User: The target is a DUF3617 family protein from Novosphingobium: MKSGLLALAALLASTTASAGTPAAPLVTINGSGQGSWEVLCHVASAGGDETIRALGPDRPTLALTSLRRATCNYKNGARGPLTIAIVSTAFACPFTVSADASCETQFKPGAFGSIELRRKP

The starting minibinder is: DELLEERLYEYEFDTEEEAYRAFRREYNRARREYYNDPRYAYETVFLVEELPDGRWRLQIRIRRYRRRRQ

Structure prediction before any mutation:
Amino acid sequence: MKSGLLALAALLASTTASAGTPAAPLVTINGSGQGSWEVLCHVASAGGDETIRALGPDRPTLALTSLRRATCNYKNGARGPLTIAIVSTAFACPFTVSADASCETQFKPGAFGSIELRRKP
Amino acid sequence: DELLEERLYEYEFDTEEEAYRAFRREYNRARREYYNDPRYAYETVFLVEELPDGRWRLQIRIRRYRRRRQ
């Protein structure tokens, strides 16, 4: 409990020290898989729409800094499972996870689909 | 925004092509039906995967929220 508060305090200290540093992402999407995989996000922001993608294994991370919502299409290759982890305090976890669990899920080889990122209240 | 409901749908198909067509149909339907009503916000997840018996499964989860208008 104190350890969680200290970690949160460290994160808060990092965020409070951000006055002269780049803005922290609102959503970070991390992919991890043995084979080729892709996550392609269509991002709606105040400045317009854009498309951004992660490609495993070479570019496994998306950092989204200005968005109202995003729809992300994913496709895993045949070699092994793909784990997608989403880190955000501002956006809801689109996966079914237990309380206090990290927002992540694993996809079988060959799996594909879509996830929606929606901002919390 | 308050979560109002969560619906789960699951479909099975004999082939990947049938599952893909169903995924595209339901994906396009969701964009037409769910994103055009300003009273609500939606969060959708689509998953297509091969089952051990060689059939293909499409799973859809739809969460509906009441949106506060600004």

Where do they meet?

Reply: The binder's second strand pairs with the target strand running from Phe112 to Glu116, while its helix lies over target Thr71, Phe112 and Ser114. The target loop around Pro94 flanks the site. All structures and outcomes here are computed, not measured.

User: What does L47E do?

Reply: Binder Leu47 rests against target Tyr74 and Phe107. With glutamate, predicted binding is far weaker. No reliable complex emerges, probably because burying a charge beside these rings is costly.

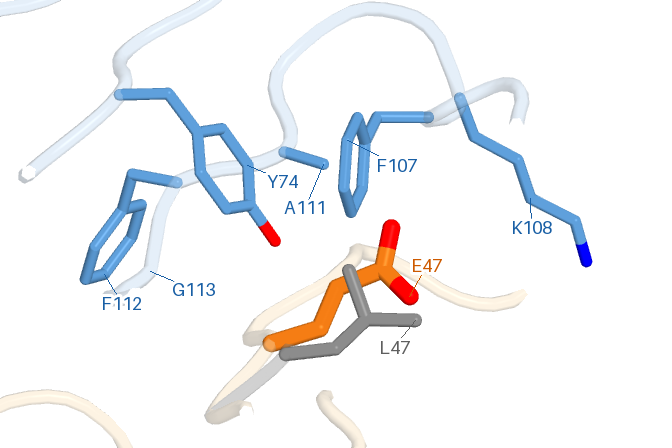
L47E near target Tyr74 and Phe107, with the old side chain gray, the new one orange and target residues blue. The close-ups each come from a single predicted structure, whose polar contacts are dashed; the description keeps to bonds found in a majority of the models.

User: And E6R?

Reply: Glu6, on the binder's first strand, only grazes target Thr96. The variant is much less likely to bind, by the model. Its placement is uncertain, which so faint a contact doesn't explain.

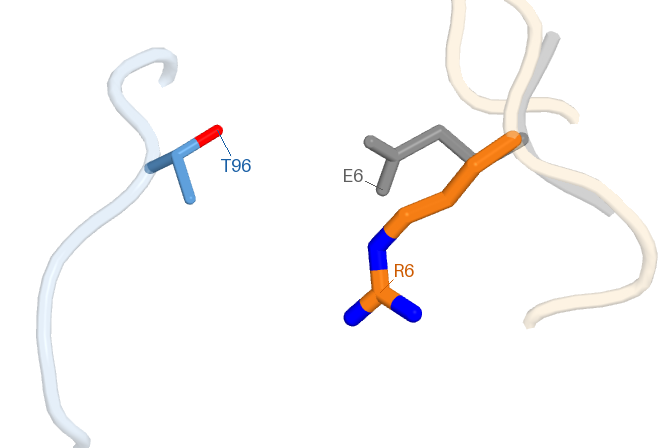
E6R beside target Thr96.

User: What about F23I+V45M+V48I?

Reply: Binder Phe23 covers target Phe112 through Ser114, Val45 meets target Pro94, and Val48 pairs backbones with target Phe112. Predicted affinity falls sharply, with no dependable pose. Reshaping these side chains may spoil the fit, but none can be blamed alone.

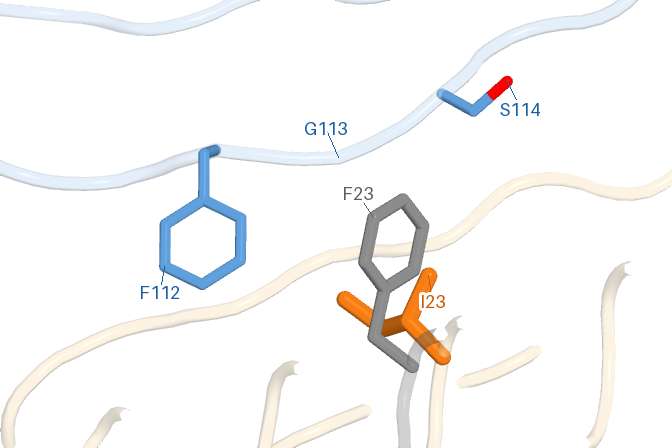
F23I overlaid on the earlier pose, with target Phe112, Gly113 and Ser114.

User: F23L+E43Q+E50Q?

Reply: Besides Phe23, this changes binder Glu43, against target Pro94, and Glu50, brushing target Lys108. It is far inferior by the score and has no settled placement. Losing the flat ring over target Gly113 is one possible cause.

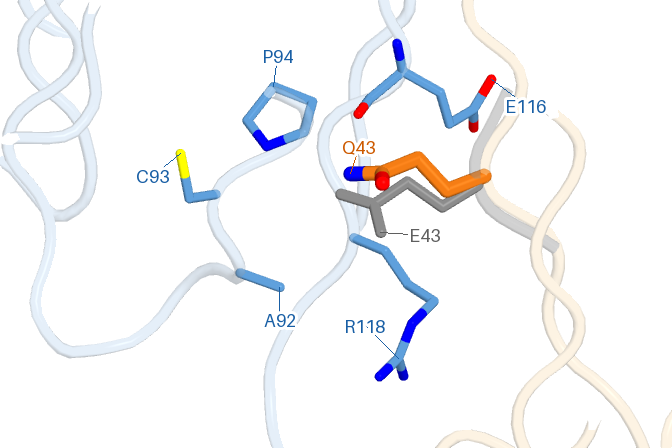
E43Q overlaid on the earlier pose, near target Pro94, Glu116 and Arg118.

User: How does F46K+E49D+R61W fare?

Reply: Binder Phe46 hydrogen-bonds through its backbone to target Tyr74 and Ser114, Glu49 forms a salt bridge with target Lys108, and Arg61 bonds to target Pro94 and Thr96. The combination is predicted to be severely damaging. The complex becomes uncertain, perhaps because several anchors change together.

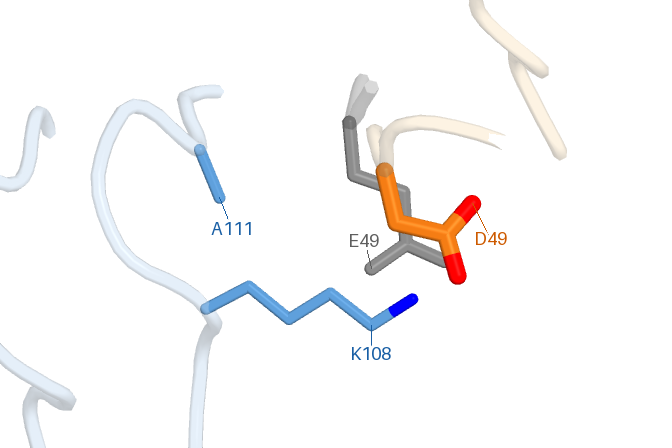
E49D overlaid on the earlier pose, with target Lys108 and Ala111.

User: Y20W?

Reply: Tyr20, on the binder's helix, leans on target Phe112. Predicted binding is much weaker. No convincing pose remains, suggesting that the larger ring fits poorly.

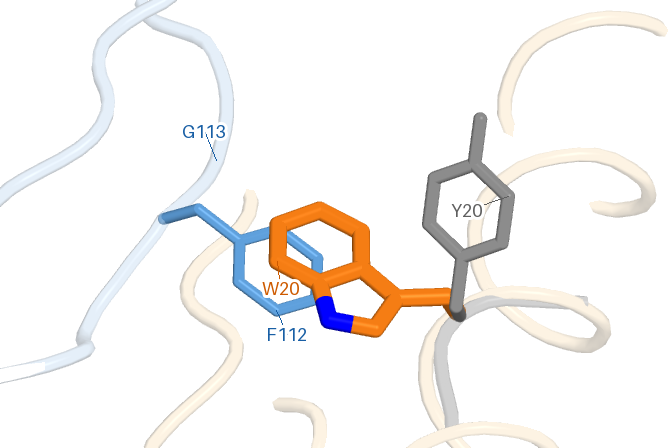
Y20W overlaid on the earlier pose, beside target Phe112 and Gly113.

User: V45I?

Reply: Binder Val45 sits against target Pro94. Predicted affinity rises, and this variant replaces the start as the incumbent. Isoleucine only skims target Pro94, Ser114 and Ile115, while binder Tyr35 switches its hydrogen bonding from target Glu116 to Arg69. The gain may reflect this shift more than local packing.

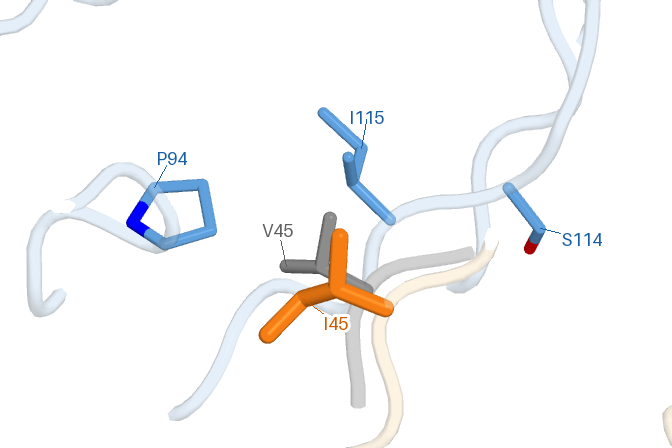
V45I among target Pro94, Ser114 and Ile115.

User: F23Y+Y35Q+T44Y?

Reply: Along with Phe23, this alters binder Tyr35, on target Arg69, and Thr44, hydrogen-bonded to target Glu116. By the model, it is far less likely to bind than the incumbent. It cannot be placed reliably, possibly because both helix and strand contacts are disturbed.

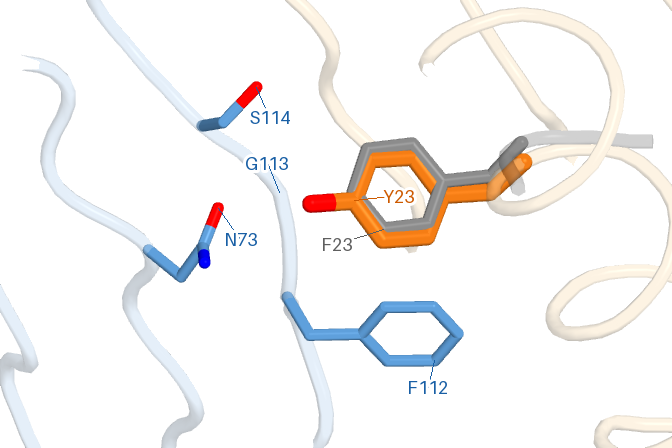
F23Y near target Asn73, Phe112 and Ser114.

User: What happens with F23W+R39E+E43M?

Reply: Binder Phe23 covers the target strand, loop residue Arg39 has no lasting partner, and Glu43 lightly touches target Pro94 and Arg118. Predicted affinity falls. Trp23 adds a hydrogen bond to target Ser114, and Met43 meets target Ala92 and Pro94. However, the helix loses bonds to target Arg69 and Thr71, so the bulkier ring may displace it.

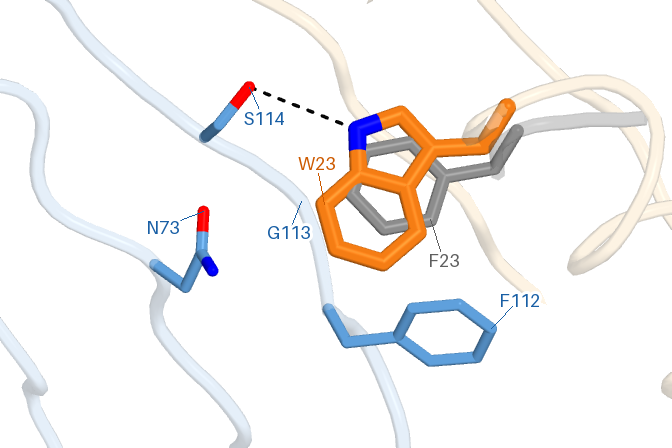
F23W with target Asn73, Phe112 and Ser114.

User: Y35K+E43D+L47M?

Reply: Binder Tyr35 holds target Arg69, Glu43 grazes target Arg118, and Leu47 contacts target Tyr74 and Phe107. By the score, this is greatly inferior. Asp43 lies against Arg118, but Lys35 has no stable contact and Met47 keeps only Phe107. Repulsion between lysine and Arg69 could contribute.

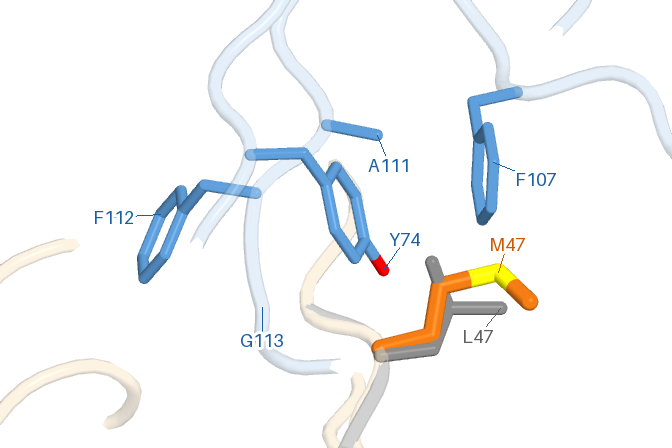
L47M beside target Tyr74 and Phe107.

User: E16K+Y42I+L47V?

Reply: Binder Glu16 forms a salt bridge with target Lys75, Tyr42 brushes target Glu116, and Leu47 meets the two aromatic rings. Predicted affinity drops steeply, leaving no trustworthy pose. Charge reversal and valine's shorter reach are both plausible causes.

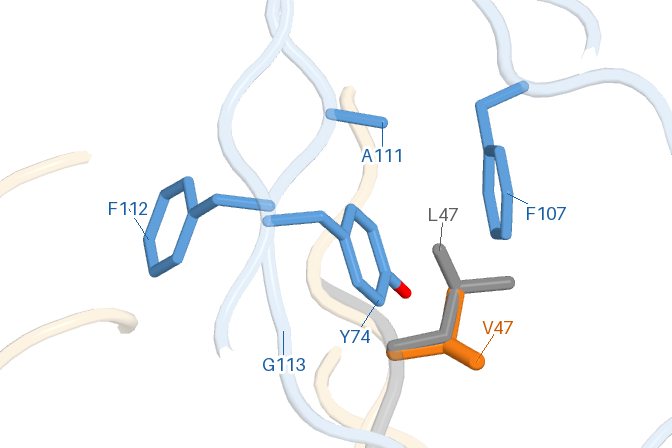
L47V overlaid on the earlier pose, near target Tyr74 and Phe107.

User: F23Y+R31Q+I45V?

Reply: Binder Phe23 spans target Phe112 through Ser114, Arg31 hydrogen-bonds to target Thr71, and Ile45 skims target Pro94. Predicted binding is weaker. Val45 settles against Pro94 again, but Tyr23 loses the Ser114 packing and Gln31 the Thr71 bond, which may loosen the helix's hold.

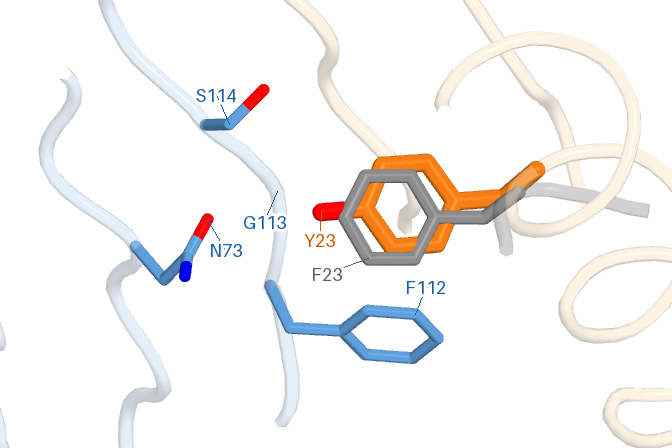
F23Y beside target Phe112, Gly113 and Ser114.

User: What about L47S?

Reply: Binder Leu47 bridges target Tyr74 and Phe107. The mutation is predicted to be highly damaging. Serine only grazes target Tyr74, Phe112 and Gly113, and is probably too short to engage the rings.

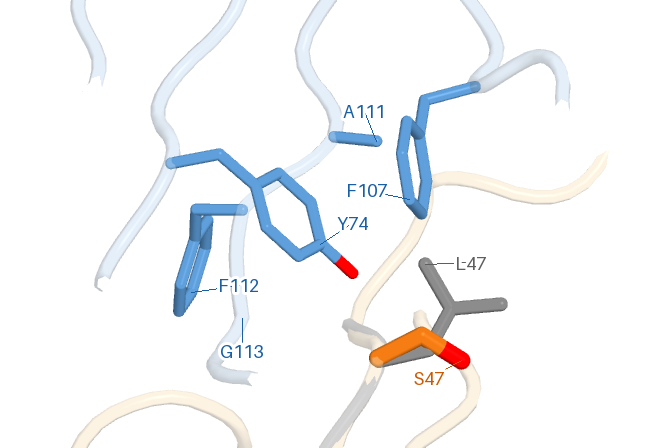
L47S with target Tyr74, Phe107 and Phe112.

User: F23Y+Y35G+F46L?

Reply: Binder Phe23 and Phe46 both touch target Ser114, and Tyr35 holds target Arg69. The model finds binding much less likely and offers no firm arrangement. Glycine removes the side chain facing Arg69 and may destabilize the helix, though its effect isn't isolated.

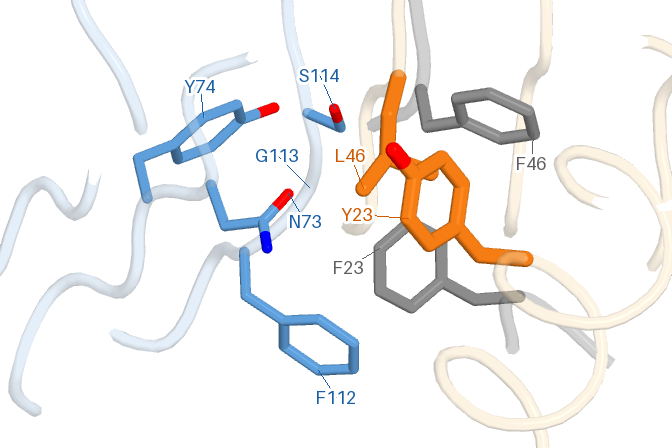
F46L and F23Y overlaid on the earlier pose, with target Tyr74, Phe112 and Ser114.

User: Y20I+Y27A+L47S?

Reply: Binder Tyr20 contacts target Phe112, Tyr27 covers target Thr71 and Ser114, and Leu47 meets target Tyr74 and Phe107. Predicted binding is far weaker, with no credible pose. L47S was already costly alone, and removing the helix rings probably strips away more packing.

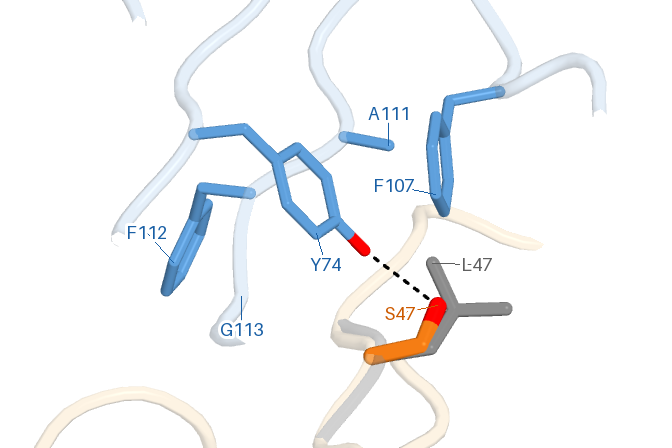
L47S near target Tyr74 and Phe107.

User: R24L+F46M+L47N?

Reply: Binder Arg24 has no regular target contact, Phe46 pairs with target Ser114, and Leu47 lies against target Tyr74 and Phe107. This variant is superior by the score and becomes the incumbent. Leu24 stays out of contact, Met46 keeps the backbone bonds, and Asn47 hydrogen-bonds to Tyr74. Binder Thr44 also regains backbone pairing with target Glu116. A neutral amide may compensate for leucine's packing, but no single mutation can take the credit.

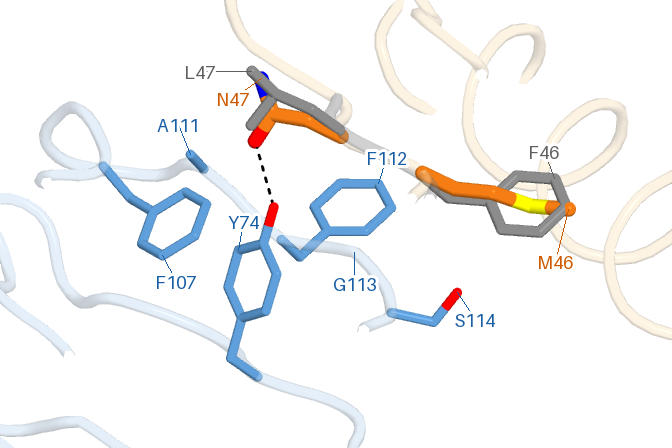
F46M and L47N with target Tyr74, Phe107 and Ser114.

User: E43Q+I45V+E50Q?

Reply: Binder Glu43 loosely touches target Pro94, Glu116 and Arg118, Ile45 now rests on target Pro94 and Phe95, and Glu50 brushes target Lys108. The set is predicted to be advantageous and is kept. Gln43 packs against those same neighbors and hydrogen-bonds to the Glu116 backbone, Val45 meets Pro94, and Gln50 stays peripheral. Binder Arg63 gains bonds to the backbone of target Cys93 and Phe95. Removing a negative charge beside Glu116 may let the strand settle closer.

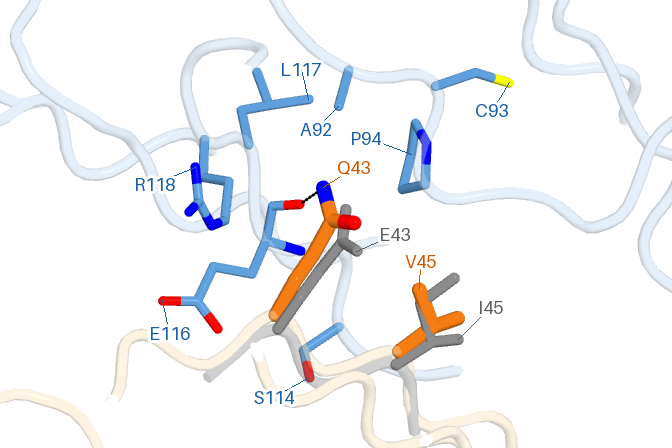
E43Q and I45V among target Pro94, Glu116 and Arg118.

User: Which design is best overall?

Reply: The one carrying R24L+E43Q+F46M+L47N+E50Q, with position 45 back to valine. Its modelled interface is confident, and its predicted binding is far stronger than the start's: DELLEERLYEYEFDTEEEAYRAFLREYNRARREYYNDPRYAYQTVMNVEQLPDGRWRLQIRIRRYRRRRQ

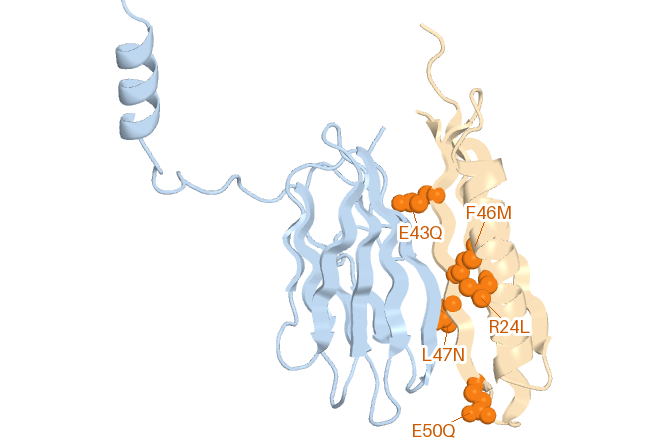
The final complex, with the target pale blue, the binder pale orange and side chains that differ from the start as orange spheres.

User: What does this target want from a binder?

Reply: The predictions favor a strand whose residues 44, 46 and 48 pair backbones with target Glu116, Ser114 and Phe112. Along that binder strand, they favor glutamine at 43 and valine or isoleucine at 45, depending on context, and accept phenylalanine or methionine at 46. Position 47 does best engaging target Tyr74 and Phe107, through leucine or, alongside Met46 and Leu24, a hydrogen-bonding asparagine.

On the binder's helix, they favor keeping Tyr20 and Phe23 over target Phe112, Tyr27 on target Thr71, and Tyr35 on target Arg69. Around the edges, binder Asp1 and Glu49 complement target Arg118 and Lys108, while binder Arg61 and Arg63 hold the Pro94 loop.

They disfavor glutamate or serine at binder position 47, tryptophan at 20 and arginine at 6. Every variant replacing Phe23 or Tyr35 also has weaker predicted binding, although each carries other mutations too.